# A minibinder against a bacterial nucleotidyltransferase domain

The starting design is a 63-residue, three-helix minibinder that lays its first helix across a bacterial polymerase beta nucleotidyltransferase domain-containing protein. All structures and binding outcomes here are computed predictions, not laboratory measurements.

Target: MINKMILKKQGILNEIESYIKVLKNNKIYPKKIILYGSFAKGSTHPYSDIDIAVISDQFGKDEIEELMKLARLTIDVSNRIEAIPLTNDNLKLKYHSLIGEINKYGKIIYQA

Starting binder: MTKEQKIILAAKAKRQFGIFSDVISKEDEEALKKMSKKEREEFEKEFEKKVKKFNKKLKEILQ

Predicted starting complex, target first:
């Protein structure tokens, strides 16, 4: 279970909030954002990346362009955020190791 | 973008693609078990197109 106080103390929520503003300014409207990886599992160190899944119905049309845009939009906001674009259909994949991790340990940190 | 920003973007994009390519290259395990040889070959061809597109975009960033 993620302790919100730890996330706030490390400035993670502030970085994600800034990223959401940049996404919206670029006409990307997340339905939700799910934190996964080391921060979701509580196994962080000072150089841990902030792994997030950005969920939107806008994704799934050109996966490579969507990935590149999410990466480009982190550049002026955060060195730590690493974002992947997912659809709600992606979250329904059974027996997929990453999706299983997100569904089991992921923390919804933003929901429109 | 500055030269330093291009290097950072390229590094981020490579890490994110590694994670994301697992999503797009690994269908639901039950679906994978049901694929015929022809279906699997078509799946592999589509995945290779995405890898090629990513590598092209990465080159463009670093130019």

Helix 1 sits between the target's Glu63–Ile75 helix and Ile81–Leu86 strand. Helix 2 meets the target loop at Tyr95, while helix 3 covers target Ile64 and Met68 and pairs lysines with nearby acids. Each mutant is built on, and compared with, the best design so far.

1. Relative to the start, Gln16Thr, Ile19Ser, Phe20Arg and Ile24Met together are predicted to bind worse. Arg20 gains a salt bridge to target Glu63 but gives up Leu67, and Thr16 loses the hydrogen bond to target Ala83's backbone. The new polar contacts apparently cannot repay the losses.

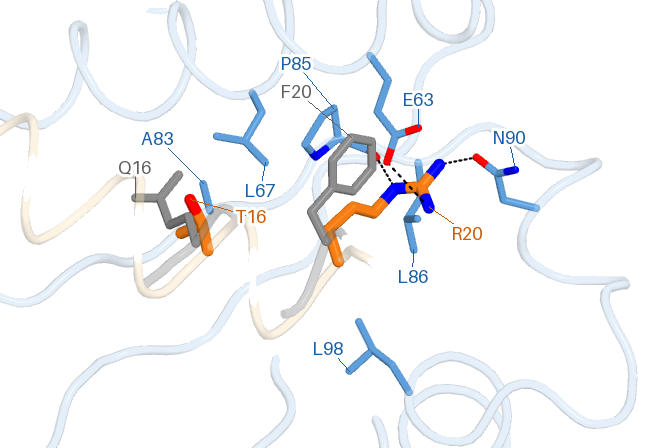
Phe20Arg and Gln16Thr near target Glu63, Leu67 and Ala83, with old side chains gray, new ones orange and target residues blue. Throughout, dashed lines are the polar contacts of just the one model drawn; the discussion ignores those that don't recur across predictions.

2. Here's what Glu29Leu with Lys50Tyr does: it sharply lowers predicted affinity. Glu29 lay against target Tyr95, and Lys50 paired with target Glu63. Tyrosine cannot supply that charge, but the complex cannot be modelled reliably, so the cause stays open.

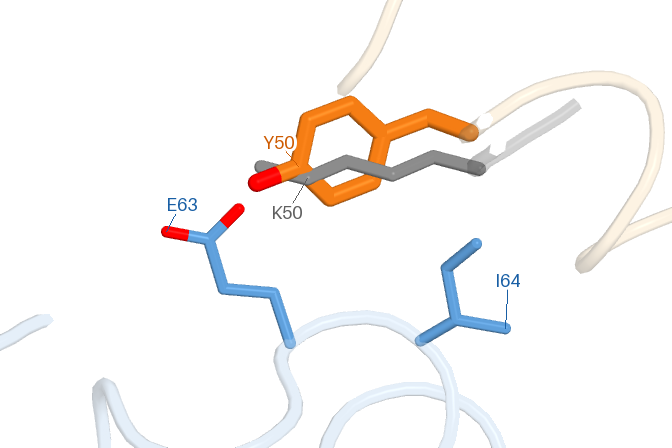
Lys50Tyr beside target Glu63 and Ile64.

3. The Lys12His, Val23Thr mutant looks like a large step backward in the prediction, with no trustworthy placement. Val23 touched target His96, and Lys12 hydrogen-bonded to target Thr74 and the backbone of Ser78 and Ile81. Histidine may lack the reach.

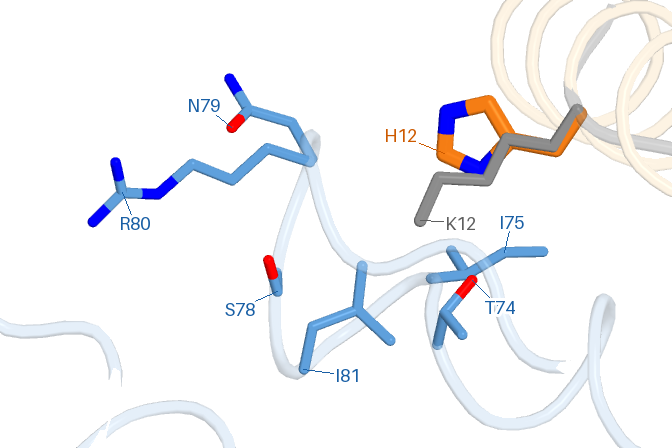
Lys12His near target Thr74, Ser78 and Ile81.

4. Compared with the start, Arg15Ala is expected to bind about the same and is not kept. The salt bridge to target Glu82 disappears, which suggests it contributes little.

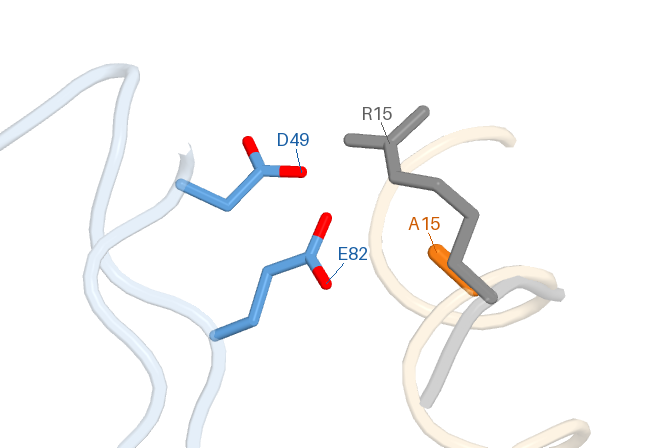
Arg15Ala near target Asp49 and Glu82.

5. The effect of Val23Tyr with Glu30Leu is to lower predicted affinity. Tyr23 adds target Leu93 to its His96 contact, and Leu30 stays against target Tyr95. However, Gln16 eases off target Ala83 and Lys50 off target Ile64, so the binder may sit less snugly.

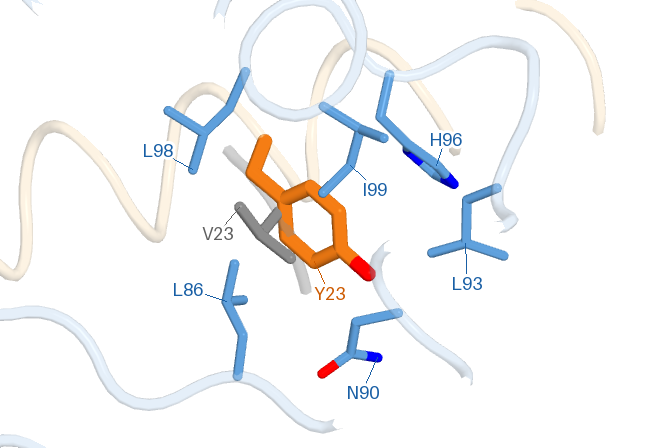
Val23Tyr near target Leu93 and His96.

6. The Gln16Met mutant looks like an improvement in the model and is carried forward. Position 16 trades its hydrogen bond to target Ala83's backbone for added contact with target Leu70 and Ala71. This largely hydrophobic pocket seems to prefer a flexible, nonpolar chain to an amide.

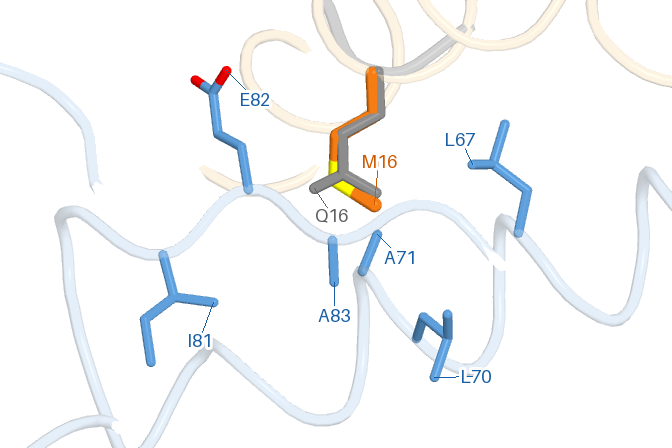
Gln16Met among target Leu67, Leu70, Ala71 and Ala83.

7. Relative to the best design so far, Gln5Ala, Ile8Lys, Leu9Ile and Arg15Ser are predicted to bind about the same and are not kept. Ala5 lets go of target Ile75 and Asp76, while Ile9 retains target Arg72 and Ile75. Ser15 hydrogen-bonds to target Glu82, and Lys12 takes over that salt bridge, perhaps compensating.

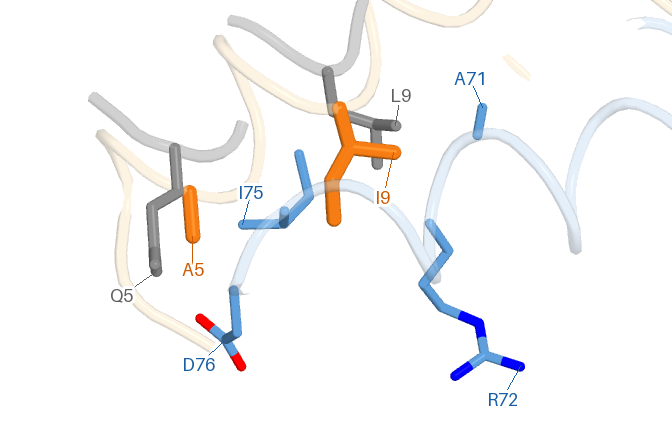
Leu9Ile and Gln5Ala near target Arg72, Ile75 and Asp76.

8. Here's what Leu9Lys does: it greatly lowers predicted affinity, leaving no dependable structure. Leucine rested on target Ala71, Arg72 and Ile75. A positive charge probably suits neither that greasy patch nor its arginine.

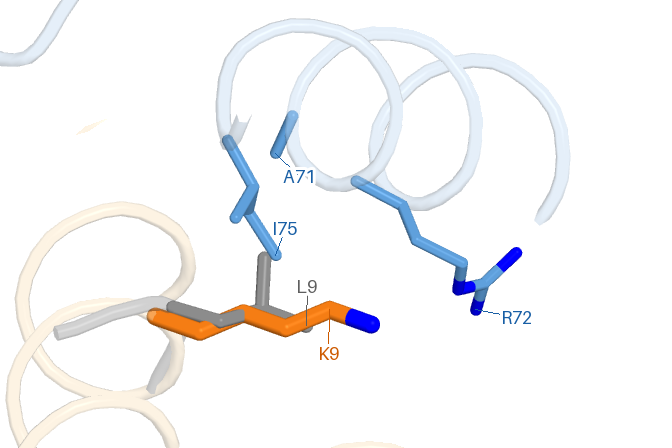
Leu9Lys beside target Ala71, Arg72 and Ile75.

9. Honestly, the Met16Leu, Asp28Leu mutant looks like a major predicted setback. Leu16 misses target Leu70, Ala71 and Ala83, whereas Asp28 had only grazed the target. Branched leucine may fit the pocket less well than methionine, though neither substitution is tested alone.

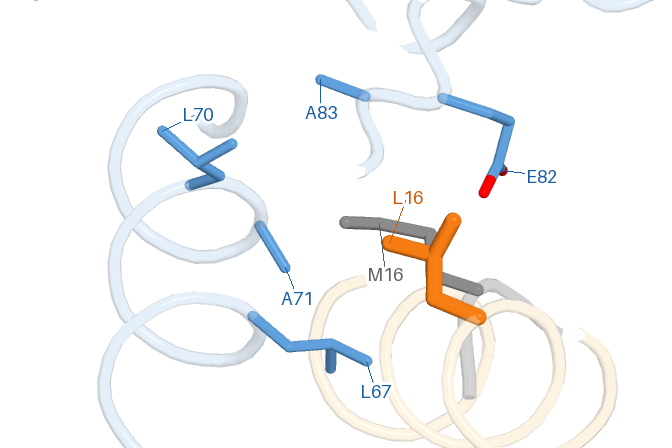
Met16Leu near target Leu67, Leu70, Ala71 and Ala83.

10. Against the best design so far, Gln5Met, Leu9Phe, Phe17Leu and Val23Met are predicted to bind far worse. The original side chains met target Ile75, Ile64, Leu67 and Leu86, among others. Shape may matter as much as hydrophobicity, but no reliable complex emerges to show it.

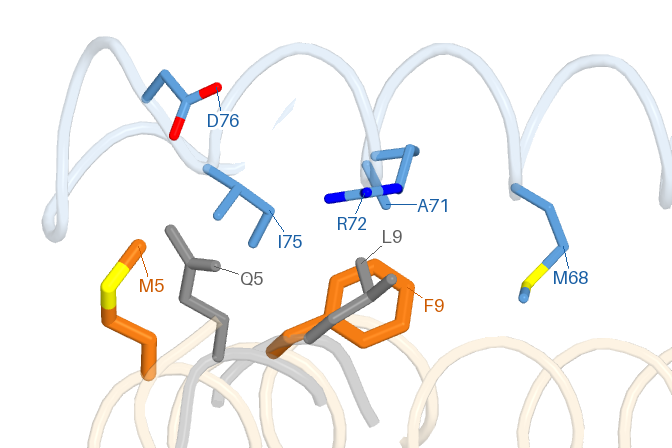
Leu9Phe and Gln5Met near target Ala71, Ile75 and Asp76.

11. The effect of Ile19Lys with Lys34Val is to raise predicted affinity, and both are kept. Position 19 leaves target Ile84 and Leu98 for salt bridges to target Asp51 and Glu82, while Asp22 gains bonds to the target backbone at Ser97 and Leu98. Position 34 makes no lasting contact, so the charge pairing is the likelier, though unproven, cause.

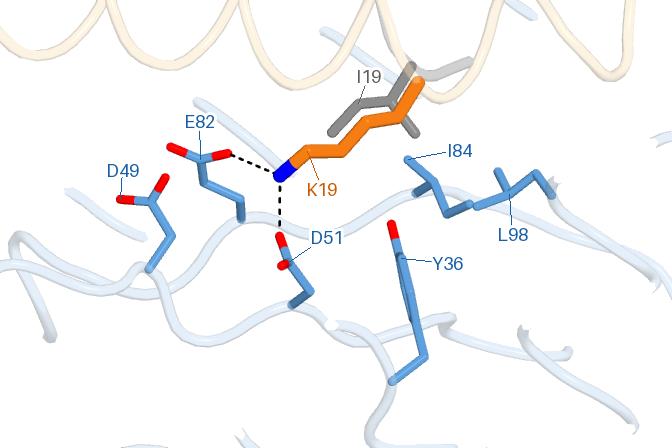
Ile19Lys near target Asp51, Glu82 and Ile84.

12. The Lys12Gln, Lys19Val, Phe20Ser, Lys57Tyr mutant looks like a large step backward in the model. Gln12 holds only target Ile81, Ser20 only target Ile84, and the salt bridges from positions 19 and 57 vanish. Any of these losses could matter.

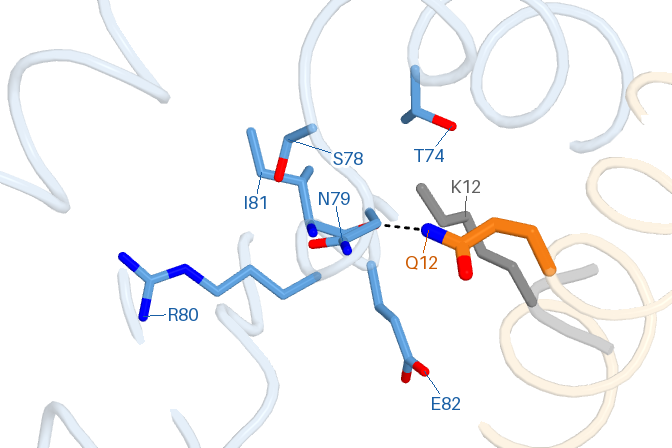
Lys12Gln near target Thr74, Ser78 and Ile81.

13. Relative to the best design so far, Ile8Arg with Asp28Thr is expected to bind worse. Position 8 still only brushes the target. Thr28 settles against target Tyr95 and His96, but Lys26 loses target His96 and Asp22 a bond to target Ser97, possibly a poor exchange.

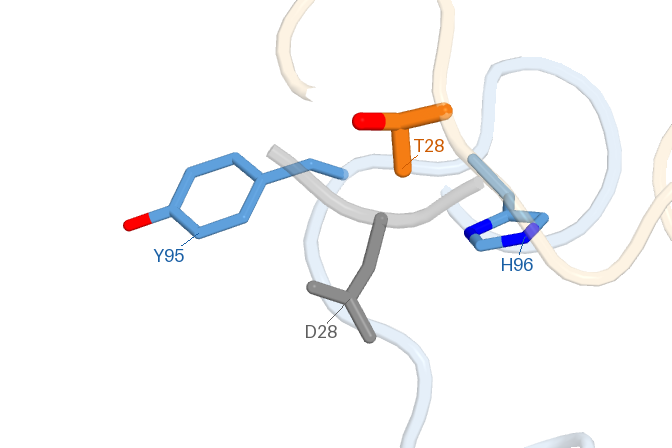
Asp28Thr near target Tyr95 and His96, with the old binder overlaid on the new pose.

14. Here's what Lys12Ser does: it cuts predicted affinity steeply. The hydrogen bonds to target Thr74, Ser78 and Ile81 all go. Serine is presumably too short to reach the end of the target helix, where lysine's amine can meet backbone carbonyls.

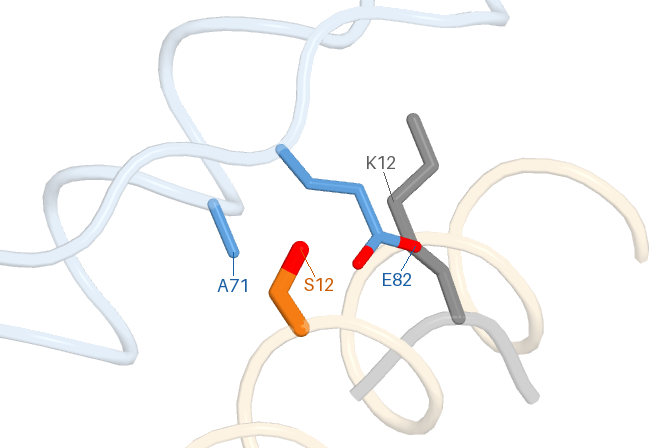
Lys12Ser near target Ala71 and Glu82, with the old binder overlaid on the new pose.

15. The Lys19Ser, Lys53His, Phe54Leu, Lys57Ala mutant looks like a step backward in the prediction. Salt bridges to target Asp51, Glu82, Asp62 and Glu65 disappear, and Leu54 only skims target Ile64 and Met68. Lost charge and lost bulk may both contribute.

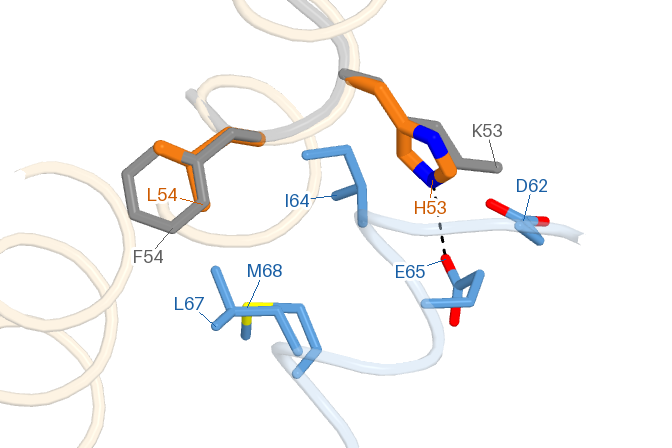
Lys53His and Phe54Leu near target Asp62, Ile64, Glu65 and Met68.

16. Compared with the best design so far, Asp22Arg, Lys26Pro, Glu27Asp and Asp28Thr are predicted to bind better, and all are kept. Arg22 adds a salt bridge to target Glu101. Positions 27 and 28, previously peripheral, now bond backbone to backbone with target Tyr95 and lie against Ser97. Pro26 may stiffen the binder loop. Asp28Thr also appeared in mutant 13, so its value may depend on its neighbors.

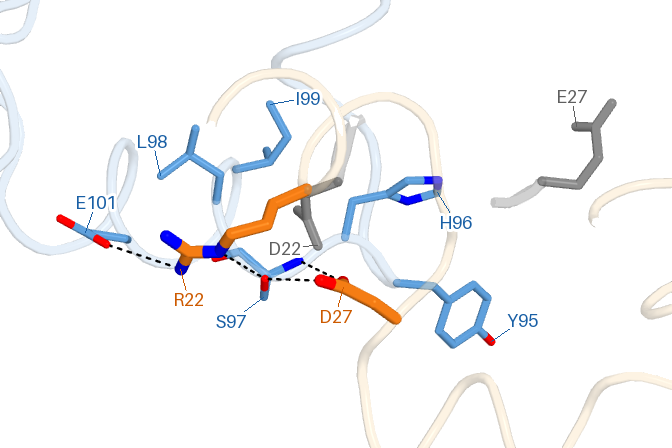
Asp22Arg and Glu27Asp near target Tyr95, Ser97 and Glu101.

17. The effect of Lys12Ile, Phe20Tyr, Arg22Tyr and Val23His is to lower predicted affinity drastically, and the binding mode becomes uncertain. Lys12's hydrogen-bonding amine and Arg22's charge are removed, and polar groups enter positions that faced target Leu67, Ile84 and Leu98. The blame cannot be apportioned.

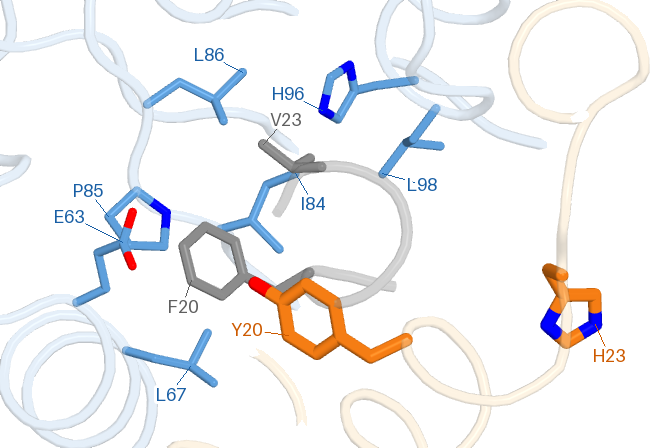
Phe20Tyr and Val23His, overlaid on the earlier pose, near target Leu67, Ile84 and Leu98.

18. Honestly, the Phe20Leu, Ser25Ile mutant looks like a wash in the model and is not kept. Leu20 loses target Pro85 but holds Glu63, Leu67 and Ile84, and position 25 stays marginal. An aromatic ring seems optional here.

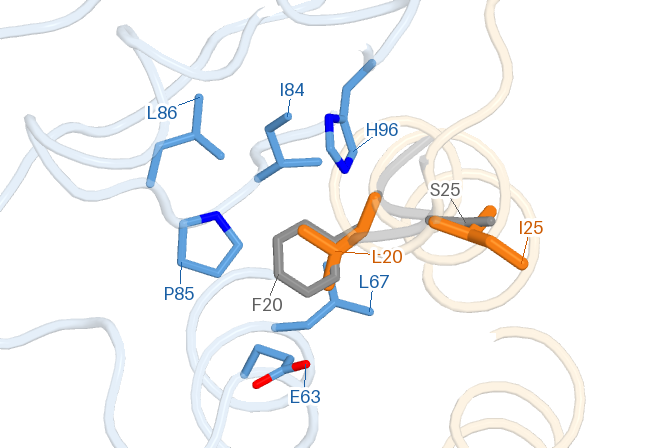
Phe20Leu and Ser25Ile near target Leu67, Ile84 and His96.

19. Relative to the best design so far, Leu9Val, Phe17Asn, Val34Ile and Lys50Arg are predicted to bind far worse. Positions 9 and 34 keep their partners. Asn17 largely withdraws from target Ile64 and Leu67, and Arg50 loses the salt bridge to target Glu63, making these the likelier culprits.

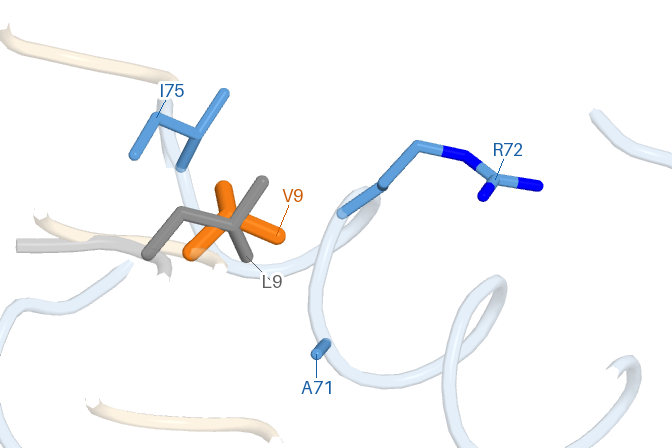
Leu9Val beside target Ala71, Arg72 and Ile75.

The best design overall is mutant 16, carrying Gln16Met, Ile19Lys, Asp22Arg, Lys26Pro, Glu27Asp, Asp28Thr and Lys34Val. It is predicted to bind far better than the start, with a confidently modelled interface.

Final binder: MTKEQKIILAAKAKRMFGKFSRVISPDTEEALKVMSKKEREEFEKEFEKKVKKFNKKLKEILQ

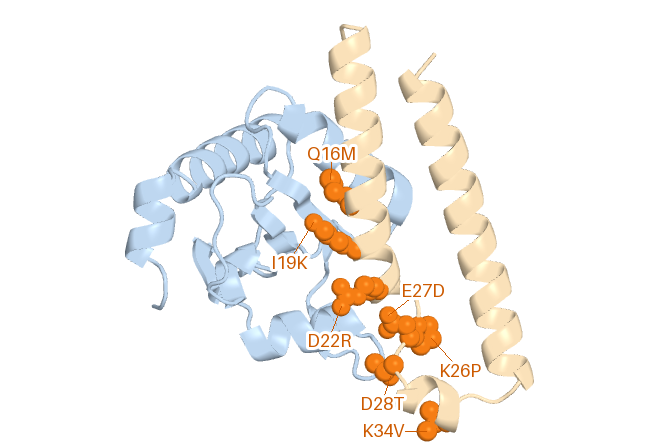
The final complex, target pale blue and binder pale orange, with substituted side chains as orange spheres.

For this target, the predictions favor a hydrophobic stripe along binder helix 1: leucine or perhaps isoleucine at 9, methionine at 16, and phenylalanine or leucine at 20. Binder Phe17, Val23 and Phe54 look worth keeping, though they are only changed in combination.

Around that stripe, they favor Lys12 reaching the target backbone, Lys19 facing target Asp49, Asp51 and Glu82, and Arg22 facing target Glu101. The helix 3 lysines and a binder loop that hydrogen-bonds to target Tyr95 and Ser97 also seem useful, whereas binder Arg15 appears dispensable. They argue against charge at binder position 9 and a short side chain at 12 and, more tentatively, against branching at 16 or polar residues at 17 and 20.